The target was a YolD-like family protein from Paenibacillus.

Target sequence: MYAVPKPTKTKKDSRPSRDDFELQELAEQLDEARESRTQLSFTIWRKPNTVKGIVTKMDPGTQRVHIQTSYEGILKVPFLDILRAEHFE

Starting antibody Fv, numbered sequentially along each chain: VH: QVQLVQSGAEVKKPGSSVKVSCKASGYRFKYLNIEWVRQAPGQGLEWMGIIDPYEGKTDYNQRFKGRVTITADESTSTAYMELSSLRSEDTAVYYCARALLLAPGRLDLWGQGTLVTVSS VL: DIVMTQTPLSLSVTPGQPASISCRSSQSLLDEDGVTHLHWYLQKPGQSPQLLIYEASNRASGVPDRFSGSGSGTDFTLKISRVEAEDVGVYYCMQALQYPFTFGQGTKLEIK

In silico complex, binder last:
């Protein structure tokens, strides 16, 4: 443990790009899970931990997805910040 | 096959109305915004309005307030734009274009355009 | 309404040379989530517009890498590193931050 740490200030916090096909698939996945009340694990840009919950609303007016969680109540997450949604059961 | 197919060209008299159709295929219509853009001859693009078939919500460019009505029929995957009280300056090519439901204004697919000519 | 201003309105370029088109908005296009709602379209002669660049800097599917977008806030630039004959047409910037969505006046690119 003797290497001098080098500050890495160029680490860019940019959201991964997704093409329109990928985003369409994500929107369909989320709305289907909302209809079926399927619990999902969400990877959200700039959040260190996945979020687990049920999609309760797709809100085109605010471009957000509402996720009901057990710890934080309802999170209103910008759709474009949702990088992935996965089944865990 | 993903596409937007619009109804054919129309010639209209001043004071009448026109209704242009836009049929979406290859995508689930529920998850699309359909937006309308027009282009007068030799001019730029002008955004007219949007419909969200998911909630049935519309928003219009105030420039057209009271003259434009945008509707959608999910069962036929078809959007419609109706422009009333036509004037000669409404002569233009009218485009429908789509954006993903939660990404309005990112118009990644456009119809072929419908020429509407308003003349006496 | 957000006013979008493009410069130049017309551009004549020798094949193989770079081109640059500026777009300025009357207010910031950055939303509270850090998304920049600025898109670029190309309308080739006799065709419908096609999406080139979304969110200021992302190339749409199938767009060659000689096209790049940059900028933030109110000042945006579209660059073509080496203009080819197929690049002729009218380029439009568009804001999608708030209704009504608005386009710039267009920049006509021609080969000289």
């Amino acid at each position: 443990m003797y290497a001098v740490p080098k500050p890495t200030k160029t680490k860019k916090d940019s959201r991964p790009s997704r093409d329109d096909f990928e985003l369409q698939e994500l929107a369909e996945q989320l709305d289907e899970a909302r209809e079926s009340r399927t619990q999902l694990s969400f990877t959200i840009w700039r959040k260190p931990n996945t979020v687990k919950g049920i999609v309760t609303k797709m809100d085109p007016g605010t471009q957000r997805v509402h996720i009901q969680t057990s710890y934080e109540g309802i999170l209103k997450v910008p759709f474009l910040d949702i990088l992935r949604a996965e089944h865990f059961e | 096959q993903v596409q937007l197919v619009q109804s054919g060209a129309e010639v209209k008299k001043p004071g009448s109305s026109v209704k242009v159709s836009c049929k979406a295929s290859g995508y689930r219509f529920k998850y699309l915004n359909i937006e309308w853009v027009r282009q007068a001859p030799g001019q730029g693009l002008e955004w007219m309005g949007i419909i969200d078939p998911y909630e049935g919500k519309t928003d219009y460019n105030q420039r057209f307030k009271g003259r434009v009505t945008i509707t959608a029929d999910e069962s036929t995957s078809t959007a419609y734009m109706e422009l009333s009280s036509l004037r000669s300056e409404d002569t233009a090519v009218y485009y429908c274009a789509r954006a993903l439901l939660l990404a309005p204004g990112r118009l990644d697919l456009w119809g072929q355009g419908t020429l509407v000519t308003v003349s006496s | 309404d957000i006013v979008m201003t493009q410069t130049p309105l017309s551009l004549s370029v020798t094949p193989g040379q770079p081109a640059s088109i500026s777009c300025r908005s009357s207010q910031s296009l950055l939303d509270e989530d850090g998304v920049t709602h600025l898109h670029w379209y190309l309308q080739k002669p006799g065709q419908s517009p096609q999406l080139l660049i979304y969110e200021a800097s992302n190339r749409a599917s199938g767009v060659p890498d000689r096209f790049s977008g940059s900028g933030s806030g109110t000042d945006f630039t579209l660059k073509i590193s080496r203009v080819e004959a197929e690049d002729v047409g009218v380029y439009y910037c568009m804001q999608a931050l708030q209704y009504p969505f608005t386009f710039g006046q267009g920049t006509k690119l021609e080969i000289k």

Every structure and every effect on binding described here was computed, not measured.

## Light-chain V35F

We begin in CDR-L1 with light-chain V35F, where the valine only grazed the target's Arg15. Compared with the starting design, this variant was predicted to bind better, and it became the parent sequence, the basis for further edits. The phenylalanine packed against target Arg15, Pro78 and Leu80. Its ring probably spanned a gap that valine was too short to cross.

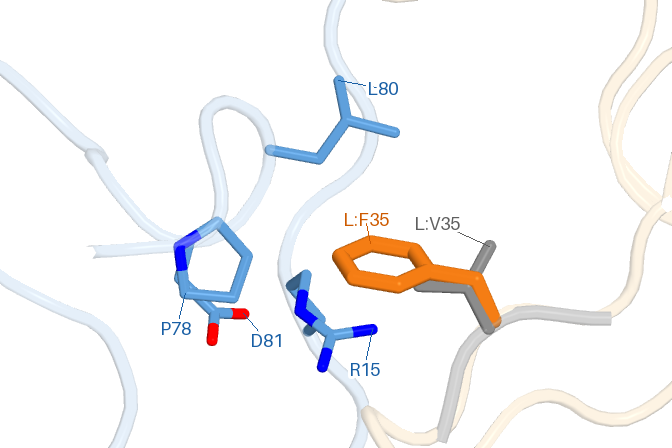
Light-chain V35F, with the old side chain in gray, the new one in orange, and target Arg15, Pro78, Leu80 and Asp81 in blue. The close-ups each come from a single predicted structure, whose polar contacts are dashed; the description keeps to bonds found in a majority of the models.

## Heavy-chain P104A

Heavy-chain P104A replaced a CDR-H3 proline that rested against target Gln63. The edit left the antibody a weaker predicted binder, so the proline stayed. Alanine hardly reached Gln63, which suggests that the lost packing had been useful.

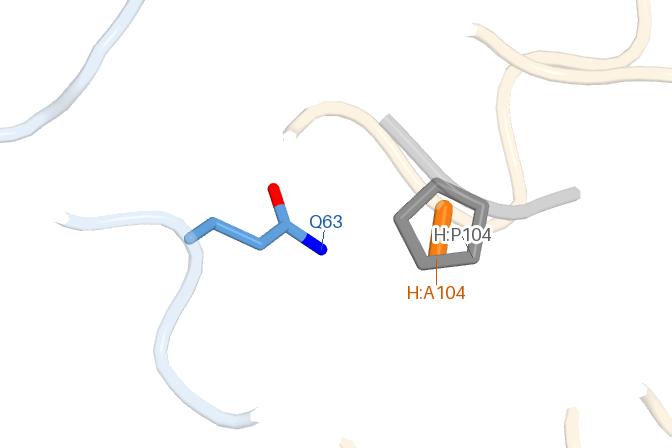
Heavy-chain P104A beside target Gln63.

## Heavy-chain L102F

In the same loop, heavy-chain L102F changed a leucine lying against target Pro60, Gln63 and Phe79. The prediction was for tighter binding than the parent sequence, and the edit was carried forward. Phenylalanine kept those partners and added Met58 and Asp59. Wider coverage of this largely nonpolar patch seems to have outweighed the loss of a salt bridge between heavy-chain Arg28 and target Glu32.

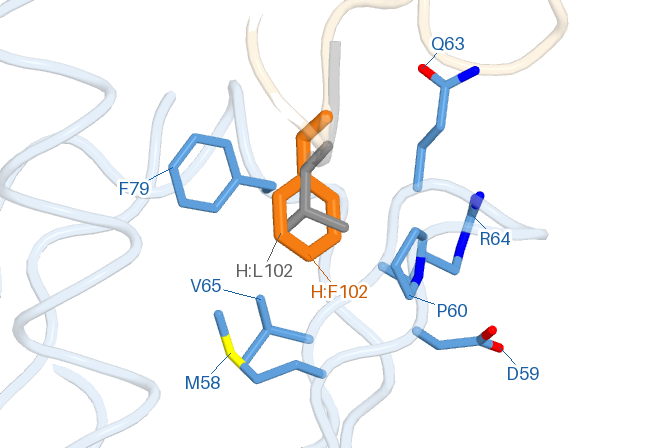
Heavy-chain L102F among target Met58, Asp59, Pro60, Gln63 and Phe79.

## Heavy-chain L32F

Over in CDR-H1, heavy-chain L32F replaced a leucine that only brushed target Gln24. With this edit, the antibody was expected to bind more strongly, and the variant became the parent sequence. The ring settled against Gln24, and neighboring heavy-chain Tyr31 gained contact with target Ala27. Firmer engagement of this helical surface was the likely benefit.

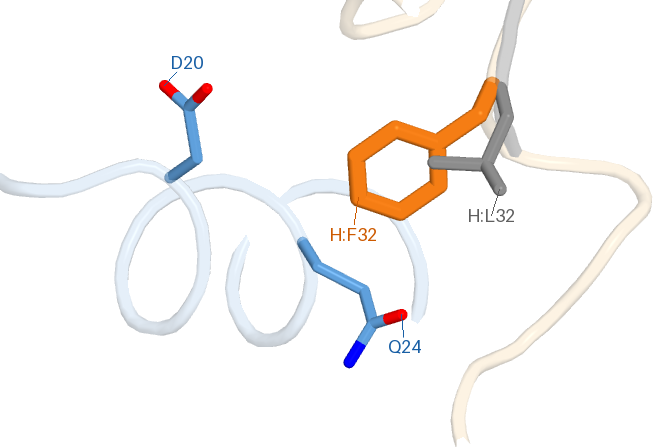
Heavy-chain L32F near target Asp20 and Gln24.

## Heavy-chain R28G

Heavy-chain R28G removed a CDR-H1 side chain altogether. The arginine had formed a salt bridge with target Glu28 and met Gln24 through both packing and a backbone hydrogen bond. Predicted affinity was about maintained, and the parent sequence stood. Glycine retained only a faint contact with Gln24, so the arginine's interactions apparently added little overall.

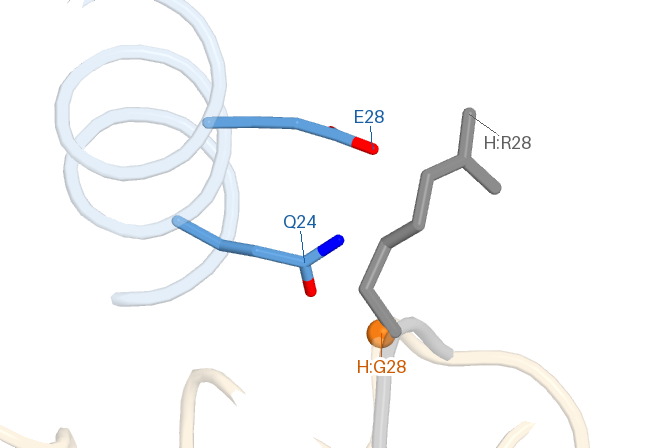
Heavy-chain R28G with target Gln24 and Glu28.

## Heavy-chain Y31R

Now consider heavy-chain Y31R, also in CDR-H1. The tyrosine lay across target Ala27, Glu28 and Asp31 and hydrogen-bonded to Asp31. Against the parent sequence, the variant's computed binding was far worse, and it was dropped.

Arginine packed against Gln24 and formed salt bridges with Glu28 and Asp31, but it gave up Ala27. Nearby, heavy-chain Lys30 lost its salt bridge to target Asp31, and heavy-chain Tyr54 its hydrogen bond to target Arg34. The new charge may have competed with its neighbors, upsetting a network that the flat tyrosine ring had supported.

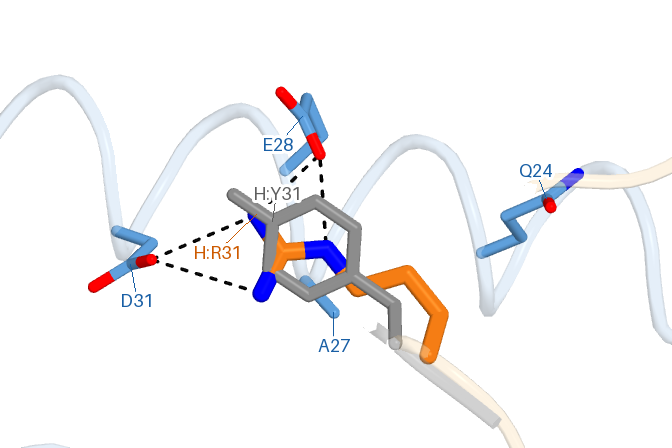
Heavy-chain Y31R alongside target Gln24, Ala27, Glu28 and Asp31.

## Heavy-chain R106F

Heavy-chain R106F changed a CDR-H3 arginine at the very edge of contact with target Leu80. It made the antibody a weaker binder in the prediction and was not kept. The phenylalanine found no stable partner on the target, although heavy-chain Phe102 picked up target Val65. These contacts do not explain the decline.

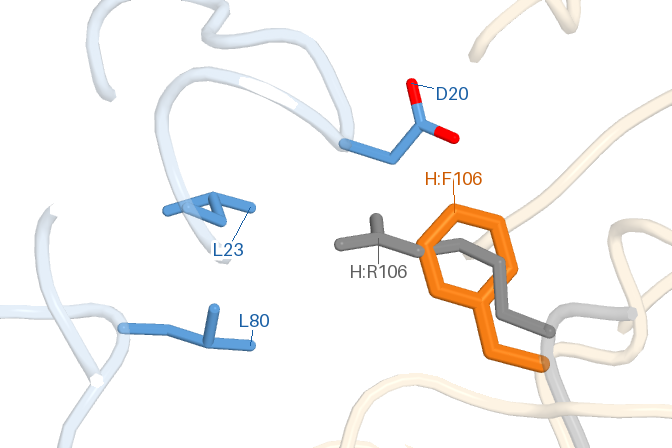
Heavy-chain R106F with target Asp20, Leu23 and Leu80.

## Light-chain F35S

Back in CDR-L1, light-chain F35S put a small polar residue in place of the ring, which at this stage touched target Arg15 and Leu80. Modelled binding was looser than for the parent sequence, so phenylalanine remained. Serine hydrogen-bonded to Arg15, but the packing disappeared, as did the salt bridge from light-chain Asp33 to target Arg64. The hydrogen bond was presumably a poor trade for a broad surface.

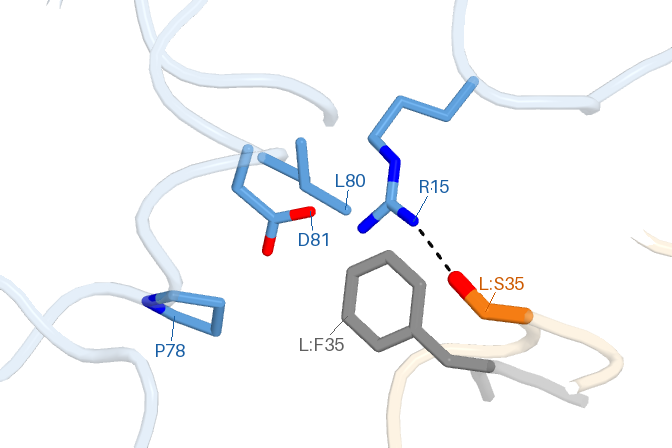
Light-chain F35S near target Arg15, Pro78, Leu80 and Asp81.

## Heavy-chain E55N

Heavy-chain E55N neutralized a CDR-H2 glutamate that leaned on target Pro60, close to the negative charge of Asp59. So edited, the antibody was expected to bind about as strongly, and the parent sequence was unchanged. Asparagine removed the like-charge pairing but scarcely touched Pro60. The two effects may have cancelled, or both may have been small.

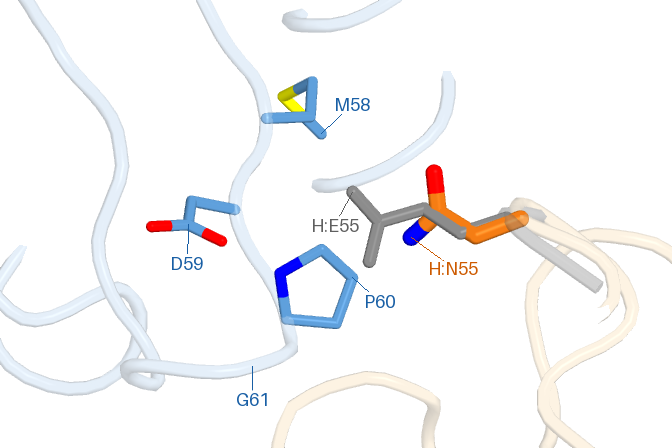
Heavy-chain E55N beside target Met58, Asp59, Pro60 and Gly61.

## Heavy-chain L100F

Heavy-chain L100F enlarged a CDR-H3 leucine that contacted target Asp20 and Leu23. Predicted affinity increased, and the edit joined the parent sequence. The phenylalanine packed against target Leu23, Ala27 and Phe79, while heavy-chain Phe32 took up Asp20 and light-chain Phe35 regained Pro78. The ring probably suited this site because it could bridge hydrophobic residues from two helical segments.

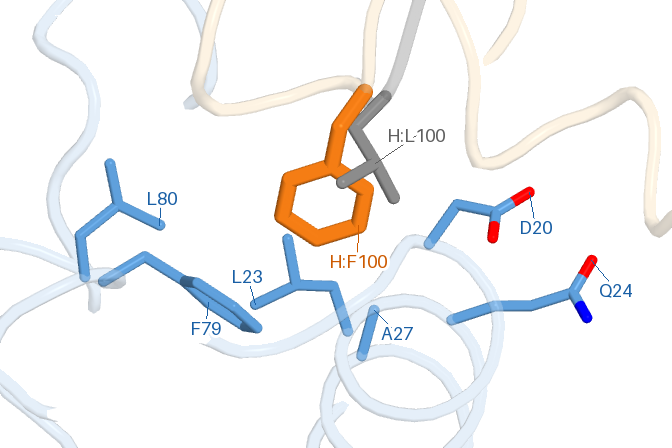
Heavy-chain L100F among target Asp20, Leu23, Ala27 and Phe79.

## Heavy-chain E55L

Heavy-chain E55L substituted a hydrophobic residue for the glutamate next to target Asp59 and Pro60. Its predicted binding was judged equivalent to that of the parent sequence, which was retained. Leucine preserved the Pro60 packing without the charge, suggesting that repulsion from Asp59 had cost little.

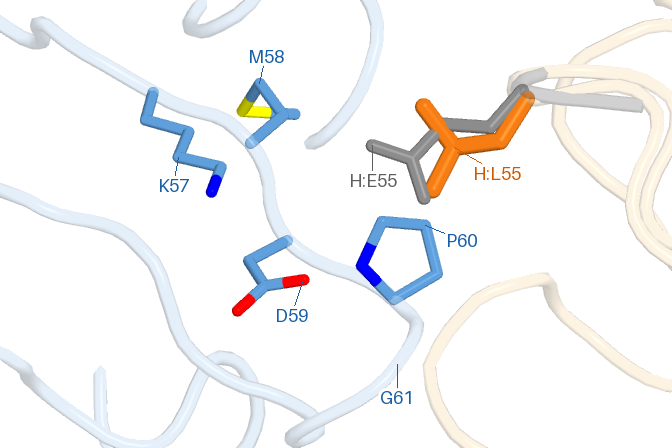
Heavy-chain E55L with the target stretch from Lys57 to Gly61.

## Heavy-chain E55D

Heavy-chain E55D shortened that same glutamate, still resting on target Pro60 near Asp59, and kept its charge. This left an equally good predicted binder, and the edit was not adopted. Aspartate stayed near Asp59 and lost the Pro60 packing. Neither charge nor packing appeared to matter much here.

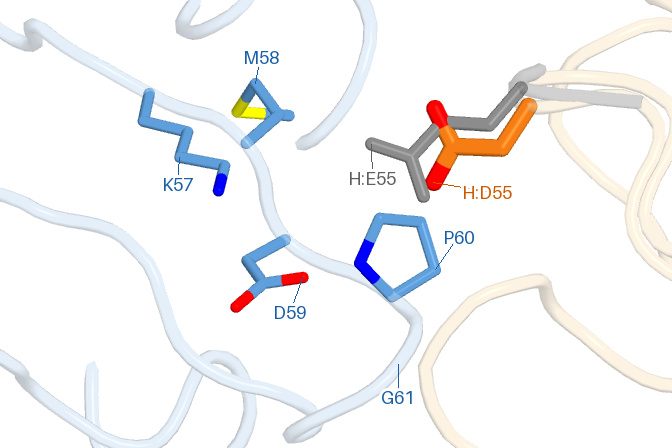
Heavy-chain E55D with target Lys57 through Gly61.

## Heavy-chain F100M

Heavy-chain F100M put a flexible side chain where the ring had met target Leu23, Ala27 and Phe79. The computation pointed to looser binding than the parent sequence, and phenylalanine stayed. Methionine held Leu23 and Phe79 but missed Ala27. Target Asp20 also switched its salt bridge from heavy-chain Arg98 to Arg106, and light-chain Asp33 lost a backbone hydrogen bond to target Arg15. The site seemed to need the ring's breadth as well as its hydrophobicity.

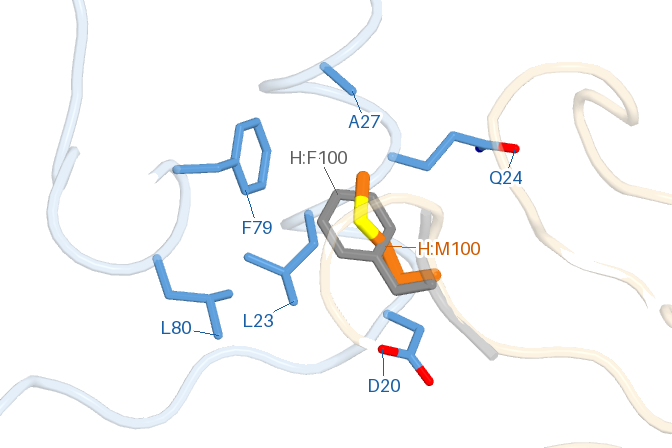
Heavy-chain F100M among target Asp20, Leu23, Ala27 and Phe79.

## Heavy-chain P104R

Heavy-chain P104R exchanged the proline lying against target Gln63 for a long, charged residue. With this edit, the antibody was predicted to bind about as strongly, and the parent sequence kept its proline. Arginine maintained the packing, made a backbone hydrogen bond to Gln63, and bonded to the backbone of target Pro60 and Gly61. Recall the alanine variant: together, the two suggest that reaching Gln63 mattered more than proline's rigidity.

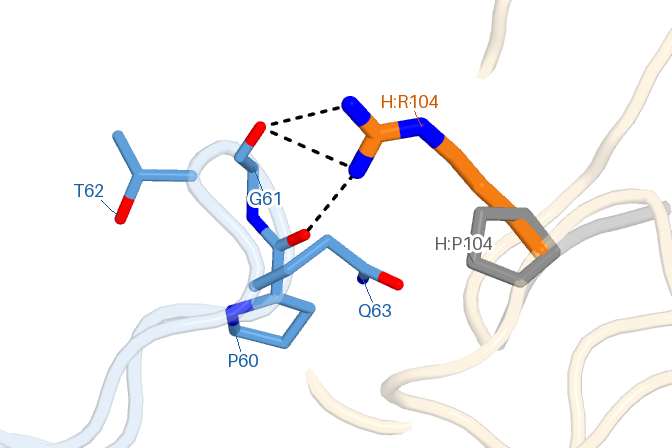
Heavy-chain P104R beside target Pro60, Gly61, Thr62 and Gln63.

## Light-chain F35Y

Light-chain F35Y added a hydroxyl to the ring that covered target Arg15, Pro78 and Leu80. Computed affinity held about steady, and the edit was not carried forward. Tyrosine packed against Arg15 and Leu80, though not Pro78, and hydrogen-bonded to Arg15, Asp81 and the backbone of Leu80 and Asp81. The ring probably supplied most of the benefit, since new hydrogen bonds must repay the cost of displacing water.

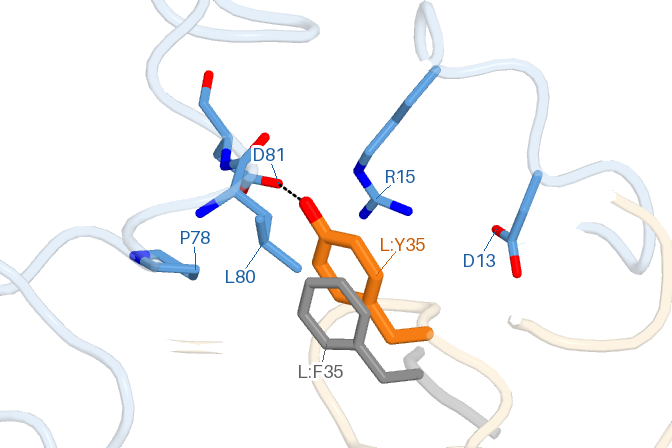
Light-chain F35Y near target Arg15, Pro78, Leu80 and Asp81.

## Heavy-chain F32N

Heavy-chain F32N placed a small amide where the CDR-H1 ring touched target Asp20 and Gln24. Set against the parent sequence, its modelled binding was comparable, and phenylalanine was retained. Asparagine both packed against Gln24 and hydrogen-bonded to it, while heavy-chain Arg98 and Phe100 gained packing with target Asp20 and Gln24, respectively. Apparently either an aromatic or a polar residue could serve, provided it engaged Gln24.

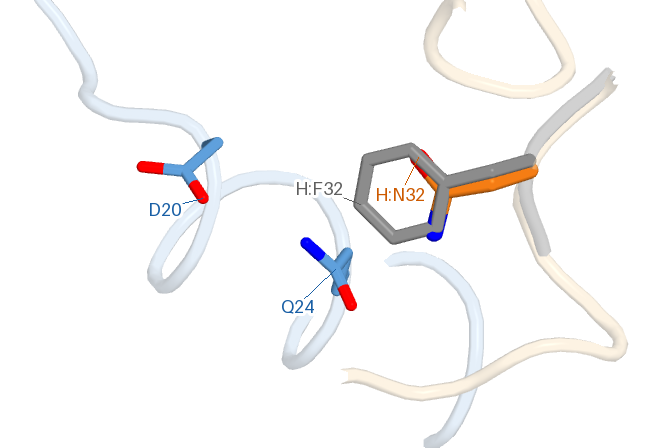
Heavy-chain F32N near target Asp20 and Gln24.

## The resulting design

The best design overall combined heavy-chain L32F/L100F/L102F with light-chain V35F. It was predicted to bind far better than the start, and its interface was modelled with confidence.

Final sequence: VH: QVQLVQSGAEVKKPGSSVKVSCKASGYRFKYFNIEWVRQAPGQGLEWMGIIDPYEGKTDYNQRFKGRVTITADESTSTAYMELSSLRSEDTAVYYCARAFLFAPGRLDLWGQGTLVTVSS VL: DIVMTQTPLSLSVTPGQPASISCRSSQSLLDEDGFTHLHWYLQKPGQSPQLLIYEASNRASGVPDRFSGSGSGTDFTLKISRVEAEDVGVYYCMQALQYPFTFGQGTKLEIK

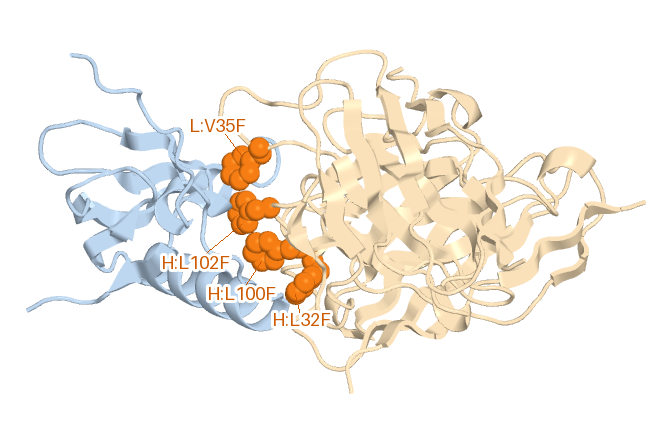
The whole final complex, with the target in pale blue, the antibody in pale orange, and side chains that differ from the start as orange spheres.

So what does this target want from a binder? Above all, the predictions favored aromatic rings on its nonpolar patches. Heavy-chain Phe100 covered target Leu23 and Ala27, heavy-chain Phe102 covered Met58 and Pro60, and both met Phe79. Phenylalanine or tyrosine at light-chain position 35 covered target Arg15 and Leu80.

The predictions also favored tyrosine at heavy-chain position 31, a residue engaging target Gln24 at heavy-chain position 32, and one reaching target Gln63 at heavy-chain position 104. Around these, heavy-chain Tyr54 bonded to target Asp31 and Arg34, and light-chain Glu32 and Asp33 paired with target Arg64, although no edit tested them directly. Heavy-chain positions 28 and 55 tolerated the replacements tried.

The edits to avoid, by these predictions, were small residues at light-chain position 35 or heavy-chain position 104 and, also in the heavy chain, methionine at 100, phenylalanine at 106 and especially arginine at 31. Extra hydrogen bonds and salt bridges did not by themselves improve predicted binding, whereas every gain came with fuller packing.